# Fitting a helical minibinder to a streptococcal YcaO protein

The binder covered a patch of a Streptococcus YcaO domain-containing protein formed mainly by two helical segments and the loops that follow them. Aromatic and aliphatic side chains lay there among small and polar residues, offering both nonpolar surface and hydrogen-bond partners.

Target sequence: MWKGIAEIFERDAFQYIWRRQLSCPKIDIDENSELKVFFDKYIKSPNIEFSIYKMELDWNVPAVFGVAKFPNGGCVVGASVRRTWIEACKKILVELSQSVIGYAALIFDPKRENIVDYSLIIEYQDHSLLYLSDGMSTYLTFLDNGERFTLPDELIVENDKEIAEYFIDAVRRIGKEAYFVDVTSKELSSLNWLVGKTIIPSMLDIEPNFVKYLEANRLAEIDKNLIDLGLRTEKELGNPQPTVPHPFP

Starting binder, 67 residues in three helices: EYELTLDEILEIFDKYGSPSEEFKEDVAETFEEFAEKHGTDILTLGELFDLLEEVFEKRKKRKEEKQ

Modelled complex:
């Protein structure tokens, strides 16, 4: 259940940051010894540049925007929401690395065609394929305005019940409710498996078509909440809309 | 998760719209060479990226020899 809420928060956060073209404080992997050890041992590769940015939304849960950039200037991106900053950062590094590996045949193909007609972006995978193209990471430079975020000391929480309560409380802090819908097939139910889908009405989601517009009420709600919390200014929220499709898969 | 067996590597390829069977065979061959040389049957994500670069260099050389 809490992983379903986290995924909804990931989509809400990155869609808002993208839609408003907002800069985010950069997390320096080298400044946290635990993160640096994890990165150096499991993730680091000579030709991939990893960047992690802090996303602050009104639900106040650790959230990061991640970018893995290739030598040709293309990239893959992702988002991660976790109870702690260190877990969010580790998770995003793993997800970015798996995306790089999964697209390796396309990344290393010297004859790969760049996508230049954005009206052809009609499926979720099309967005990822677009950003593998030469120089597409330049559309993400808005993220870094020089501000930095240092990870705080955090208590590790391993109890799923306590983590679930934390995420449910975060949903309720913004005046919403999470619903768990049982979608278990008969085959999985005969094996004592439970499969569920989490729904939070009125949250932002990923739009597969470049030309479609998503829930304007949630955008305005976040604008107001972040101004009220002192996290953003009205001027920041007036940035021009993006002229290119979003990079999220 | 962040240390992968060959089977787990092949599952990632299937998730992202599988390359050819020939490419998968090249990956498996290169993985076995790496595993024998280093005495391991798992790779980190960073090591896997290096292995894939080696696979592409082998394939590039094979194509050049046919010309």
């Amino acid at each position: 259940m809490w992983k379903g809420i986290a995924e909804i928060f990931e989509r809400d956060a990155f869609q808002y940051i993208w839609r408003r073209q907002l800069s985010c404080p950069k997390i320096d992997i080298d400044e946290n010894s635990e993160l640096k050890v994890f990165f150096d041992k499991y993730i680091k590769s000579p030709n991939i540049e990893f960047s992690i940015y802090k996303m602050e939304l009104d639900w106040n849960v650790p959230a990061v925007f991640g970018v893995a950039k290739f030598p040709n200037g293309g990239c893959v991106v992702g988002a991660s929401v976790r109870r702690t900053w260190i877990e969010a950062c580790k998770k995003i590094l793993v997800e970015l690395s798996q995306s790089v590996i999964g697209y390796a045949a396309l990344i290393f193909d010297p004859k790969r065609e760049n996508i230049v007609d954005y009206s052809l972006i009609i499926e979720y995978q099309d967005h990822s394929l677009l950003y593998l193209s030469d120089g597409m990471s330049t559309y993400l430079t808005f993220l870094d305005n020089g501000e930095r975020f240092t990870l705080p000391d955090e208590l590790i929480v391993e109890n799923d019940k306590e983590i679930a309560e934390y995420f449910i409380d975060a949903v309720r802090r913004i005046g919403k409710e999470a619903y768990f819908v049982d979608v278990t097939s008969k085959e999985l139910s005969s094996l004592n498996w439970l499969v569920g889908k989490t729904i939070i009405p009125s949250m932002l989601d990923i739009e597969p078509n470049f030309v479609k517009y998503l829930e304007a009420n949630r955008l305005a709600e976040i604008d107001k909440n972040l101004i009220d919390l002192g996290l953003r200014t009205e001027k920041e929220l007036g940035n021009p809309q993006p002229t290119v499709p979003h990079p999220f898969p | 998760e962040y240390e992968l067996t060959l089977d787990e590597i092949l599952e990632i390829f299937d998730k992202y719209g599988s390359p050819s069977e020939e490419f998968k065979e090249d990956v498996a061959e290169t993985f076995e060479e790496f595993a024998e040389k280093h005495g391991t049957d798992i790779l980190t994500l960073g090591e896997l990226f290096d292995l894939l670069e080696e696979v592409f260099e082998k394939r590039k050389k094979r194509k050049e020899e046919k010309q």

No binder described here was made or assayed, and all structures and binding effects are predictions. Each design was compared with the parent sequence, the best found up to that point, and its mutations were carried forward only where stated.

## Design 1: Position 53

Mutating glutamate 53 to valine produced no real shift in predicted binding. Glu53, on the binder's third helix, had formed a hydrogen bond with target Asn47, which valine only grazed. That bond therefore seemed to contribute little, perhaps because water could satisfy the same polar groups.

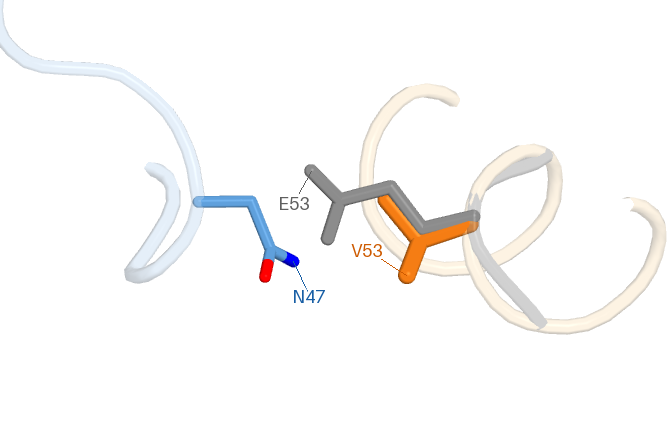
Glutamate 53 to valine beside target Asn47, with the parent overlaid on the new pose, the old side chain gray, the new one orange and the target blue. In every panel, a dashed line is a polar contact in that particular model; the description keeps to bonds found in a majority of the models.

## Design 2: Positions 16 and 45

With tyrosine 16 changed to valine and leucine 45 to lysine, affinity was expected to fall sharply. Tyr16, on the first helix, had lain against target Ser99, Gly102 and Tyr103, hydrogen-bonding to the serine. Leu45, on the third, had met target Val94 and Ser97. The variant could not be placed reliably. Either losing the ring or putting a charge near nonpolar surface might have been responsible.

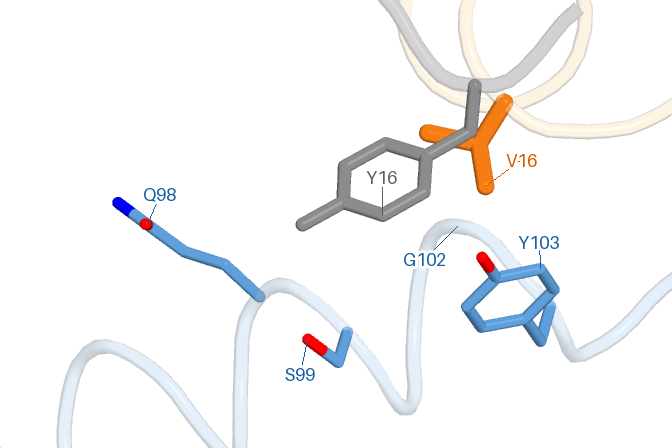
Tyrosine 16 to valine, with target Gln98, Ser99, Gly102 and Tyr103.

## Design 3: Position 3

Here, mutating glutamate 3 to histidine lowered predicted binding. Both side chains, in the binder's opening loop, rested against target Tyr42. Nearby, target Gln98 lost a hydrogen bond with the backbone of binder Glu1 and gained contact with binder Tyr16. These small changes did not clearly explain the decline.

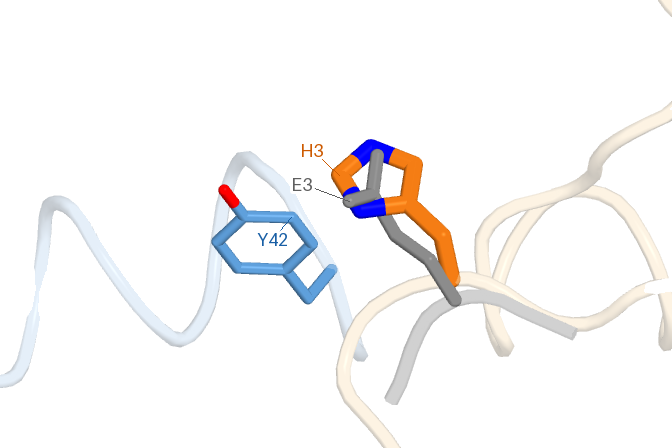
Glutamate 3 to histidine beside target Tyr42.

## Design 4: Positions 2, 12, 32 and 56

The mutant combining tyrosine 2 to glutamate, isoleucine 12 to leucine, glutamate 32 to lysine and phenylalanine 56 to lysine looked like a step backward in predicted binding, and its placement was uncertain. Tyr2 had nestled against target Phe38, Tyr42 and Val94, and Phe56 against target Ala104 and Phe108. The other two positions had made little or no contact. Exchanging both rings for charges was a plausible cause, though no mutation was isolated.

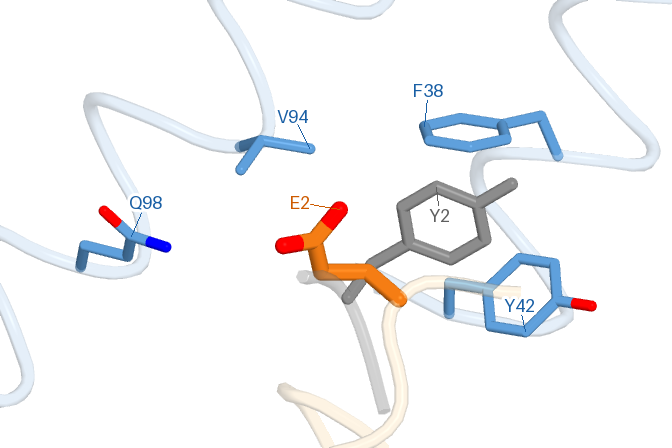
Tyrosine 2 to glutamate, overlaid on the parent pose, with target Phe38, Tyr42 and Val94.

## Design 5: Position 49

The phenylalanine 49 to isoleucine variant gained predicted affinity. From the third helix, Phe49 had contacted target Ser45, Ile48 and Val100. Isoleucine gave up target Ile48 but added Ser97 and Ile101, while binder Leu52 reached target Ala104. The compact, branched side chain may have seated the helix more snugly, despite a lost hydrogen bond between binder Glu1 and target Gln98. This design became the parent sequence.

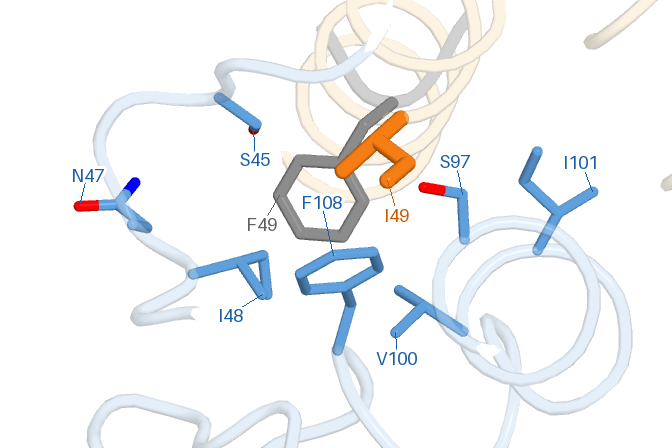
Phenylalanine 49 to isoleucine among target Ser45, Ile48, Ser97, Val100 and Ile101.

## Design 6: Position 46

In the calculations, glycine 46 to aspartate appeared to compromise binding severely. Gly46, early in the third helix, had made a backbone-to-backbone hydrogen bond with target Tyr42. No dependable pose emerged for the mutant. So close an approach between main chains probably left little room for a side chain, particularly a charged one.

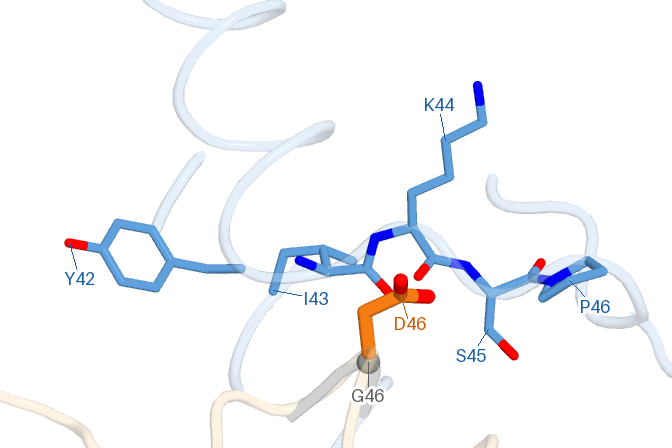
Glycine 46 to aspartate, overlaid on the parent pose, with target Tyr42 through Pro46.

## Design 7: Position 2

Mutating tyrosine 2 to isoleucine left predicted binding about the same. Isoleucine stayed against target Tyr42 but no longer reached target Phe38 or Val94. The ring's wider coverage was apparently dispensable when a nonpolar side chain remained at this loop position.

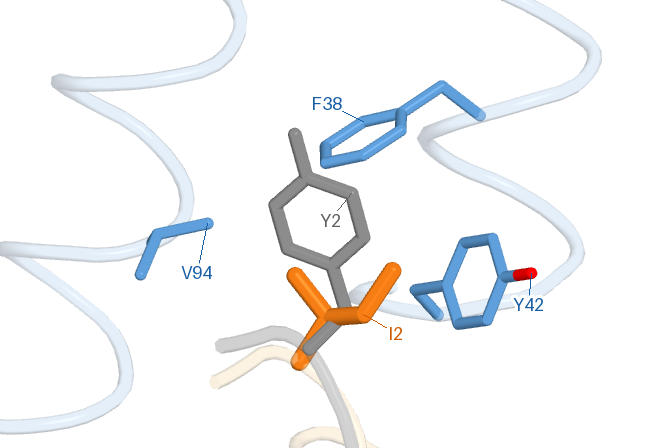
Tyrosine 2 to isoleucine, with target Phe38, Tyr42 and Val94.

## Design 8: Position 46

With glycine 46 changed to glutamine, affinity was expected to decrease. Glutamine hydrogen-bonded to target Ser45 and touched target Pro46, but the backbone bond to target Tyr42 disappeared. The binder shifted, and its Glu3 and Thr44 also left that tyrosine. As with aspartate, an added side chain seemed incompatible with the original close fit.

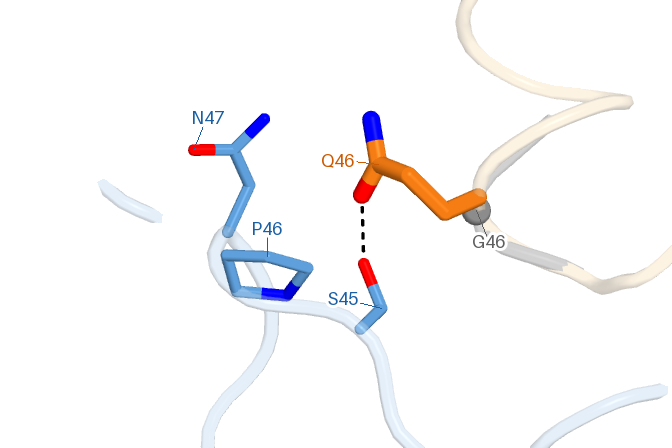
Glycine 46 to glutamine near target Ser45, Pro46 and Asn47, with the parent overlaid on the new pose.

## Design 9: Position 52

Here, mutating leucine 52 to alanine lowered computed binding. Leu52, on the third helix, had pressed against target Ile101 and Ala104, whereas alanine only brushed target Ala104 and Phe108. A lone methyl group was probably too short to cover this hydrophobic patch.

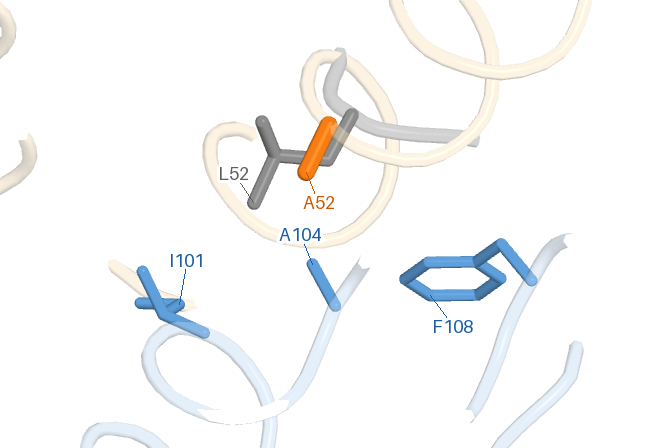
Leucine 52 to alanine, with target Ile101, Ala104 and Phe108.

## Design 10: Positions 44 and 49

The mutant pairing threonine 44 to glutamate with isoleucine 49 to histidine looked like a large setback in predicted binding, with no trustworthy pose. Thr44, in a loop, had leaned on target Tyr42, and Ile49 had fitted among target Ser45, Ser97, Val100 and Ile101. Burying a polar histidine there could have been costly, although the new glutamate may have shared responsibility.

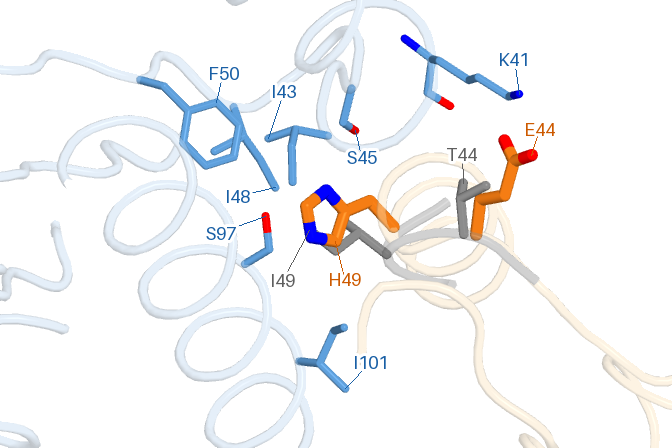
Isoleucine 49 to histidine and threonine 44 to glutamate, with target Lys41, Ser45, Ser97 and Ile101.

## Design 11: Positions 16 and 49

The variant carrying tyrosine 16 to glutamate and isoleucine 49 to leucine lost predicted affinity. Glutamate kept contact with target Gly102 but not Ser99 or Tyr103, and leucine kept all of isoleucine's partners except target Ser97. Because glycine leaves a flat spot on a helix that a ring can cover, losing tyrosine may have mattered, but the two effects were not separated.

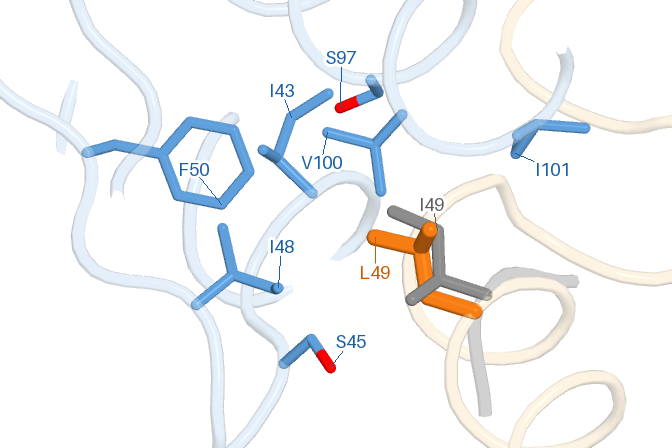
Isoleucine 49 to leucine among target Ser45, Ser97, Val100 and Ile101.

## Design 12: Position 3

In the predictions, glutamate 3 to tryptophan appeared to weaken binding. Tryptophan lay against target Tyr42 as glutamate had, so the contacts offered no explanation. Like histidine, it replaced a negative charge with a ring, and either change might have been unfavorable.

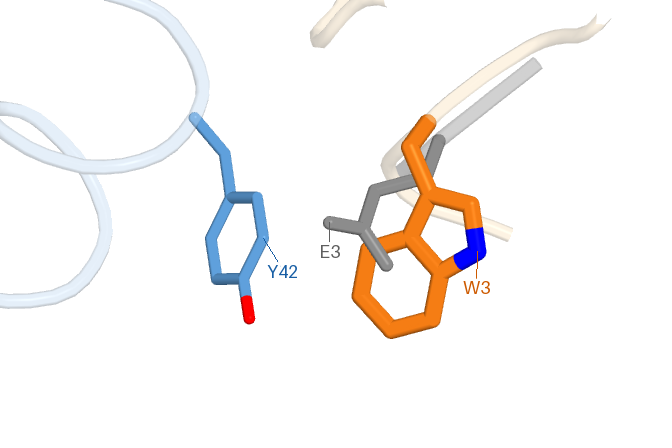
Glutamate 3 to tryptophan beside target Tyr42.

## Design 13: Positions 2, 45, 52 and 56

Mutating tyrosine 2 to phenylalanine, leucine 45 to tyrosine, leucine 52 to tyrosine and phenylalanine 56 to tryptophan brought a decline in predicted binding. Phe2 kept the old contacts, and Tyr45 added target Ile43, Ile101 and a hydrogen bond to Gln98. Binder Tyr52 reached target Phe108, while Trp56 traded target Ala104 for Asp109. These wider contacts did not explain the decline, although binder Ile49 lost touch with target Ser97, hinting at crowding.

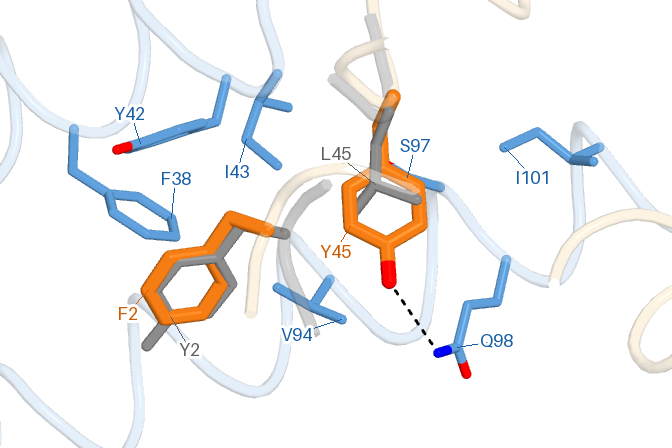
Leucine 45 to tyrosine and tyrosine 2 to phenylalanine, with target Phe38, Tyr42, Val94, Gln98 and Ile101.

## Design 14: Positions 56 and 63

With phenylalanine 56 changed to glutamine and lysine 63 to glutamate, both on the third helix, affinity was expected to rise greatly. Phe56 had rested on target Ala104, Ala105 and Phe108. Glutamine kept the last contact and hydrogen-bonded to the backbone of target Ala105, as a phenyl ring could not. Binder Phe23 also reached that alanine.

Lys63 had lacked a steady partner, whereas Glu63 grazed target Lys111 and may have improved the charge match. Neither mutation could be credited alone, and both entered the parent sequence.

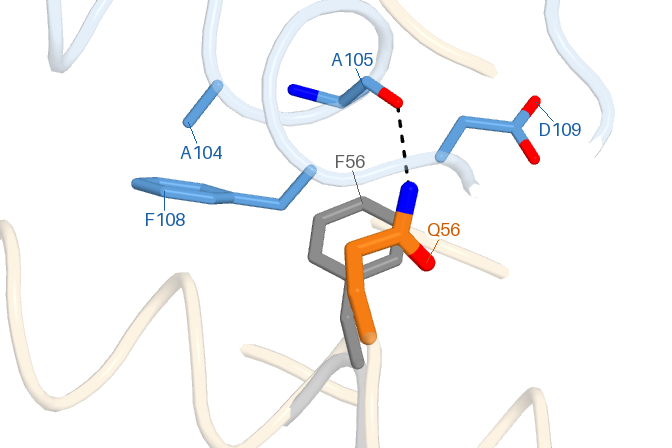
Phenylalanine 56 to glutamine, with target Ala104, Ala105, Phe108 and Asp109.

## Design 15: Position 53

Here, mutating glutamate 53 to alanine kept predicted binding steady. Alanine stayed against target Phe108 but lost the hydrogen bond to target Asn47, which binder Asp50 took up. As the valine mutant had suggested, this glutamate seemed replaceable.

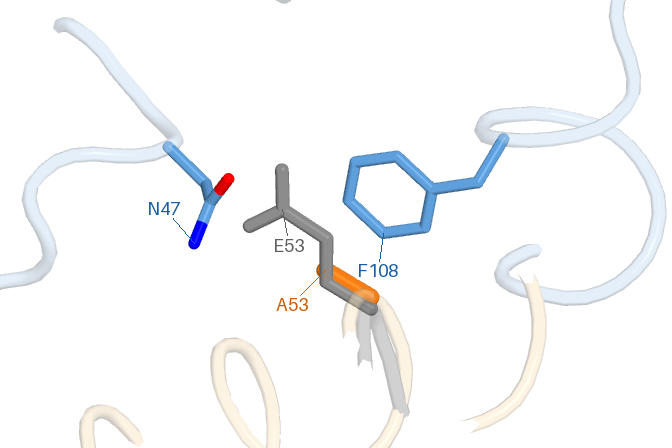
Glutamate 53 to alanine, with target Asn47 and Phe108.

## Design 16: Position 12

The isoleucine 12 to lysine mutant looked much poorer in predicted binding. Ile12, on the first helix, had covered target Ile101, but lysine met target Gln98 instead. Binder Phe13 and Ile49 also lost contact with target Ile101, and binder Gln56 lost its bond to target Ala105. A charge beside this hydrophobic cluster apparently unsettled the wider interface.

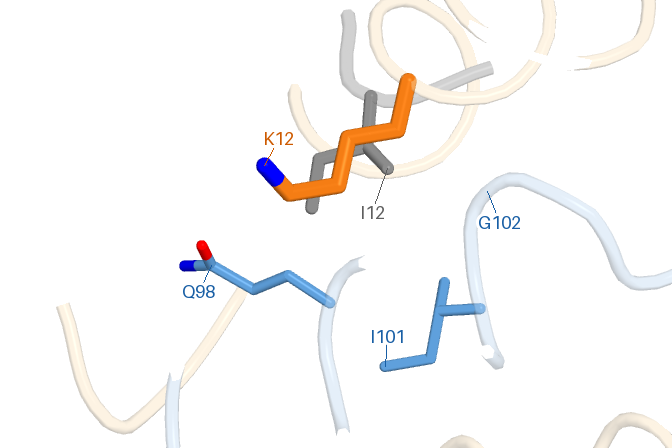
Isoleucine 12 to lysine, with target Gln98, Ile101 and Gly102.

## Design 17: Positions 13, 17, 45 and 53

The variant combining phenylalanine 13 to leucine, glycine 17 to serine, leucine 45 to proline and glutamate 53 to alanine gained predicted affinity. On the first helix, Leu13 touched target Ile101 more lightly than phenylalanine had. Ser17 hydrogen-bonded to the backbone of target Gly102, where glycine had only skimmed target Gln125. Pro45 retained faint contacts and lost leucine's backbone bond to target Tyr42, though proline often suits the start of a helix. With Ala53, binder Asp50 again bonded to target Asn47.

Since Ala53 alone had been neutral, the gain probably involved one or more of the other mutations. All four entered the parent sequence.

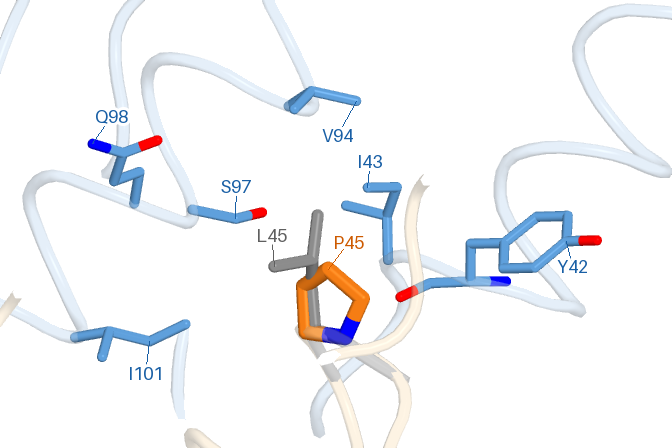
Leucine 45 to proline, with target Tyr42, Val94, Ser97 and Ile101.

## Design 18: Positions 12 and 56

In the calculations, isoleucine 12 to tyrosine together with glutamine 56 to tryptophan appeared to weaken binding greatly. Both kept their old partners. Tyr12 added target Gly102, and Trp56 added target Pro110 and a bond to the backbone of target Ala104. However, binder Tyr16, Ile49 and Lys60 lost contact with target Gln98, Phe108 and Pro110, respectively. One or both rings may have displaced their neighbors.

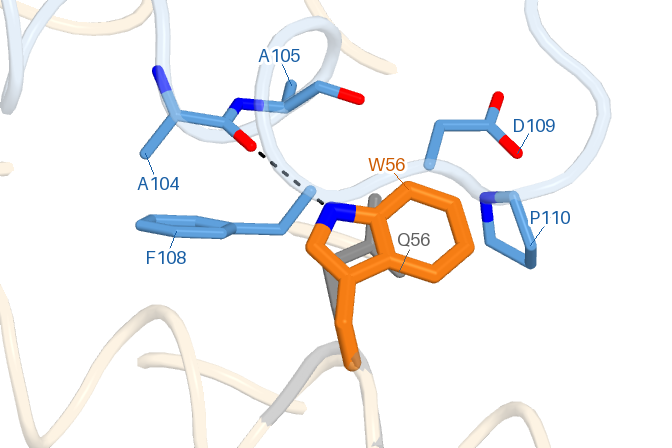
Glutamine 56 to tryptophan, with target Ala104, Ala105, Phe108, Asp109 and Pro110.

## The final sequence and the target's preferences

Design 17 was the best overall, with a confidently modelled interface and far better predicted binding than the start. It carried Ile49 from design 5, Gln56 and Glu63 from design 14, and its own Leu13, Ser17, Pro45 and Ala53.

Final binder: EYELTLDEILEILDKYSSPSEEFKEDVAETFEEFAEKHGTDILTPGELIDLLAEVQEKRKKREEEKQ

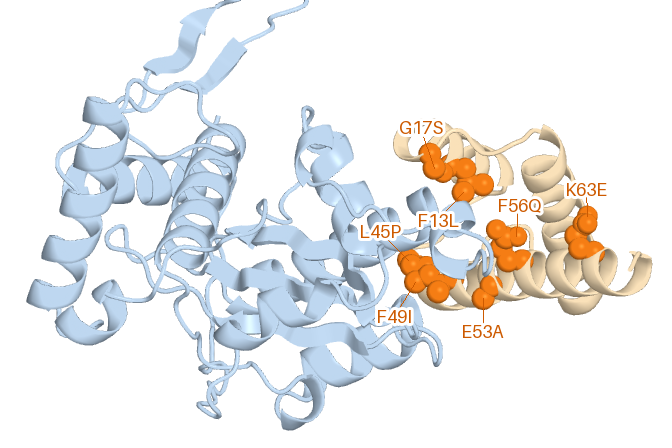
The final complex, with the target pale blue, the binder pale orange and side chains that differ from the start as orange spheres.

The predictions favored medium-sized aliphatic side chains around target Ile101, supplied by binder Ile12, Leu48, Ile49 and Leu52. They also favored glycine at binder position 46, where the backbone met target Tyr42. Around this core, the best binder laid Tyr16 over target Gly102 and Tyr103 and used neutral polar groups, Ser17 and Gln56, to bond with the target backbone, although the evidence for those three choices came only from combined mutations.

Binder position 2 tolerated isoleucine and position 53 accepted valine or alanine, while position 3 fared better with glutamate than with either ring. The predictions argued against lysine at position 12, an added side chain at 46, trimming Leu52, and introducing several bulky aromatics together, even when they made new contacts.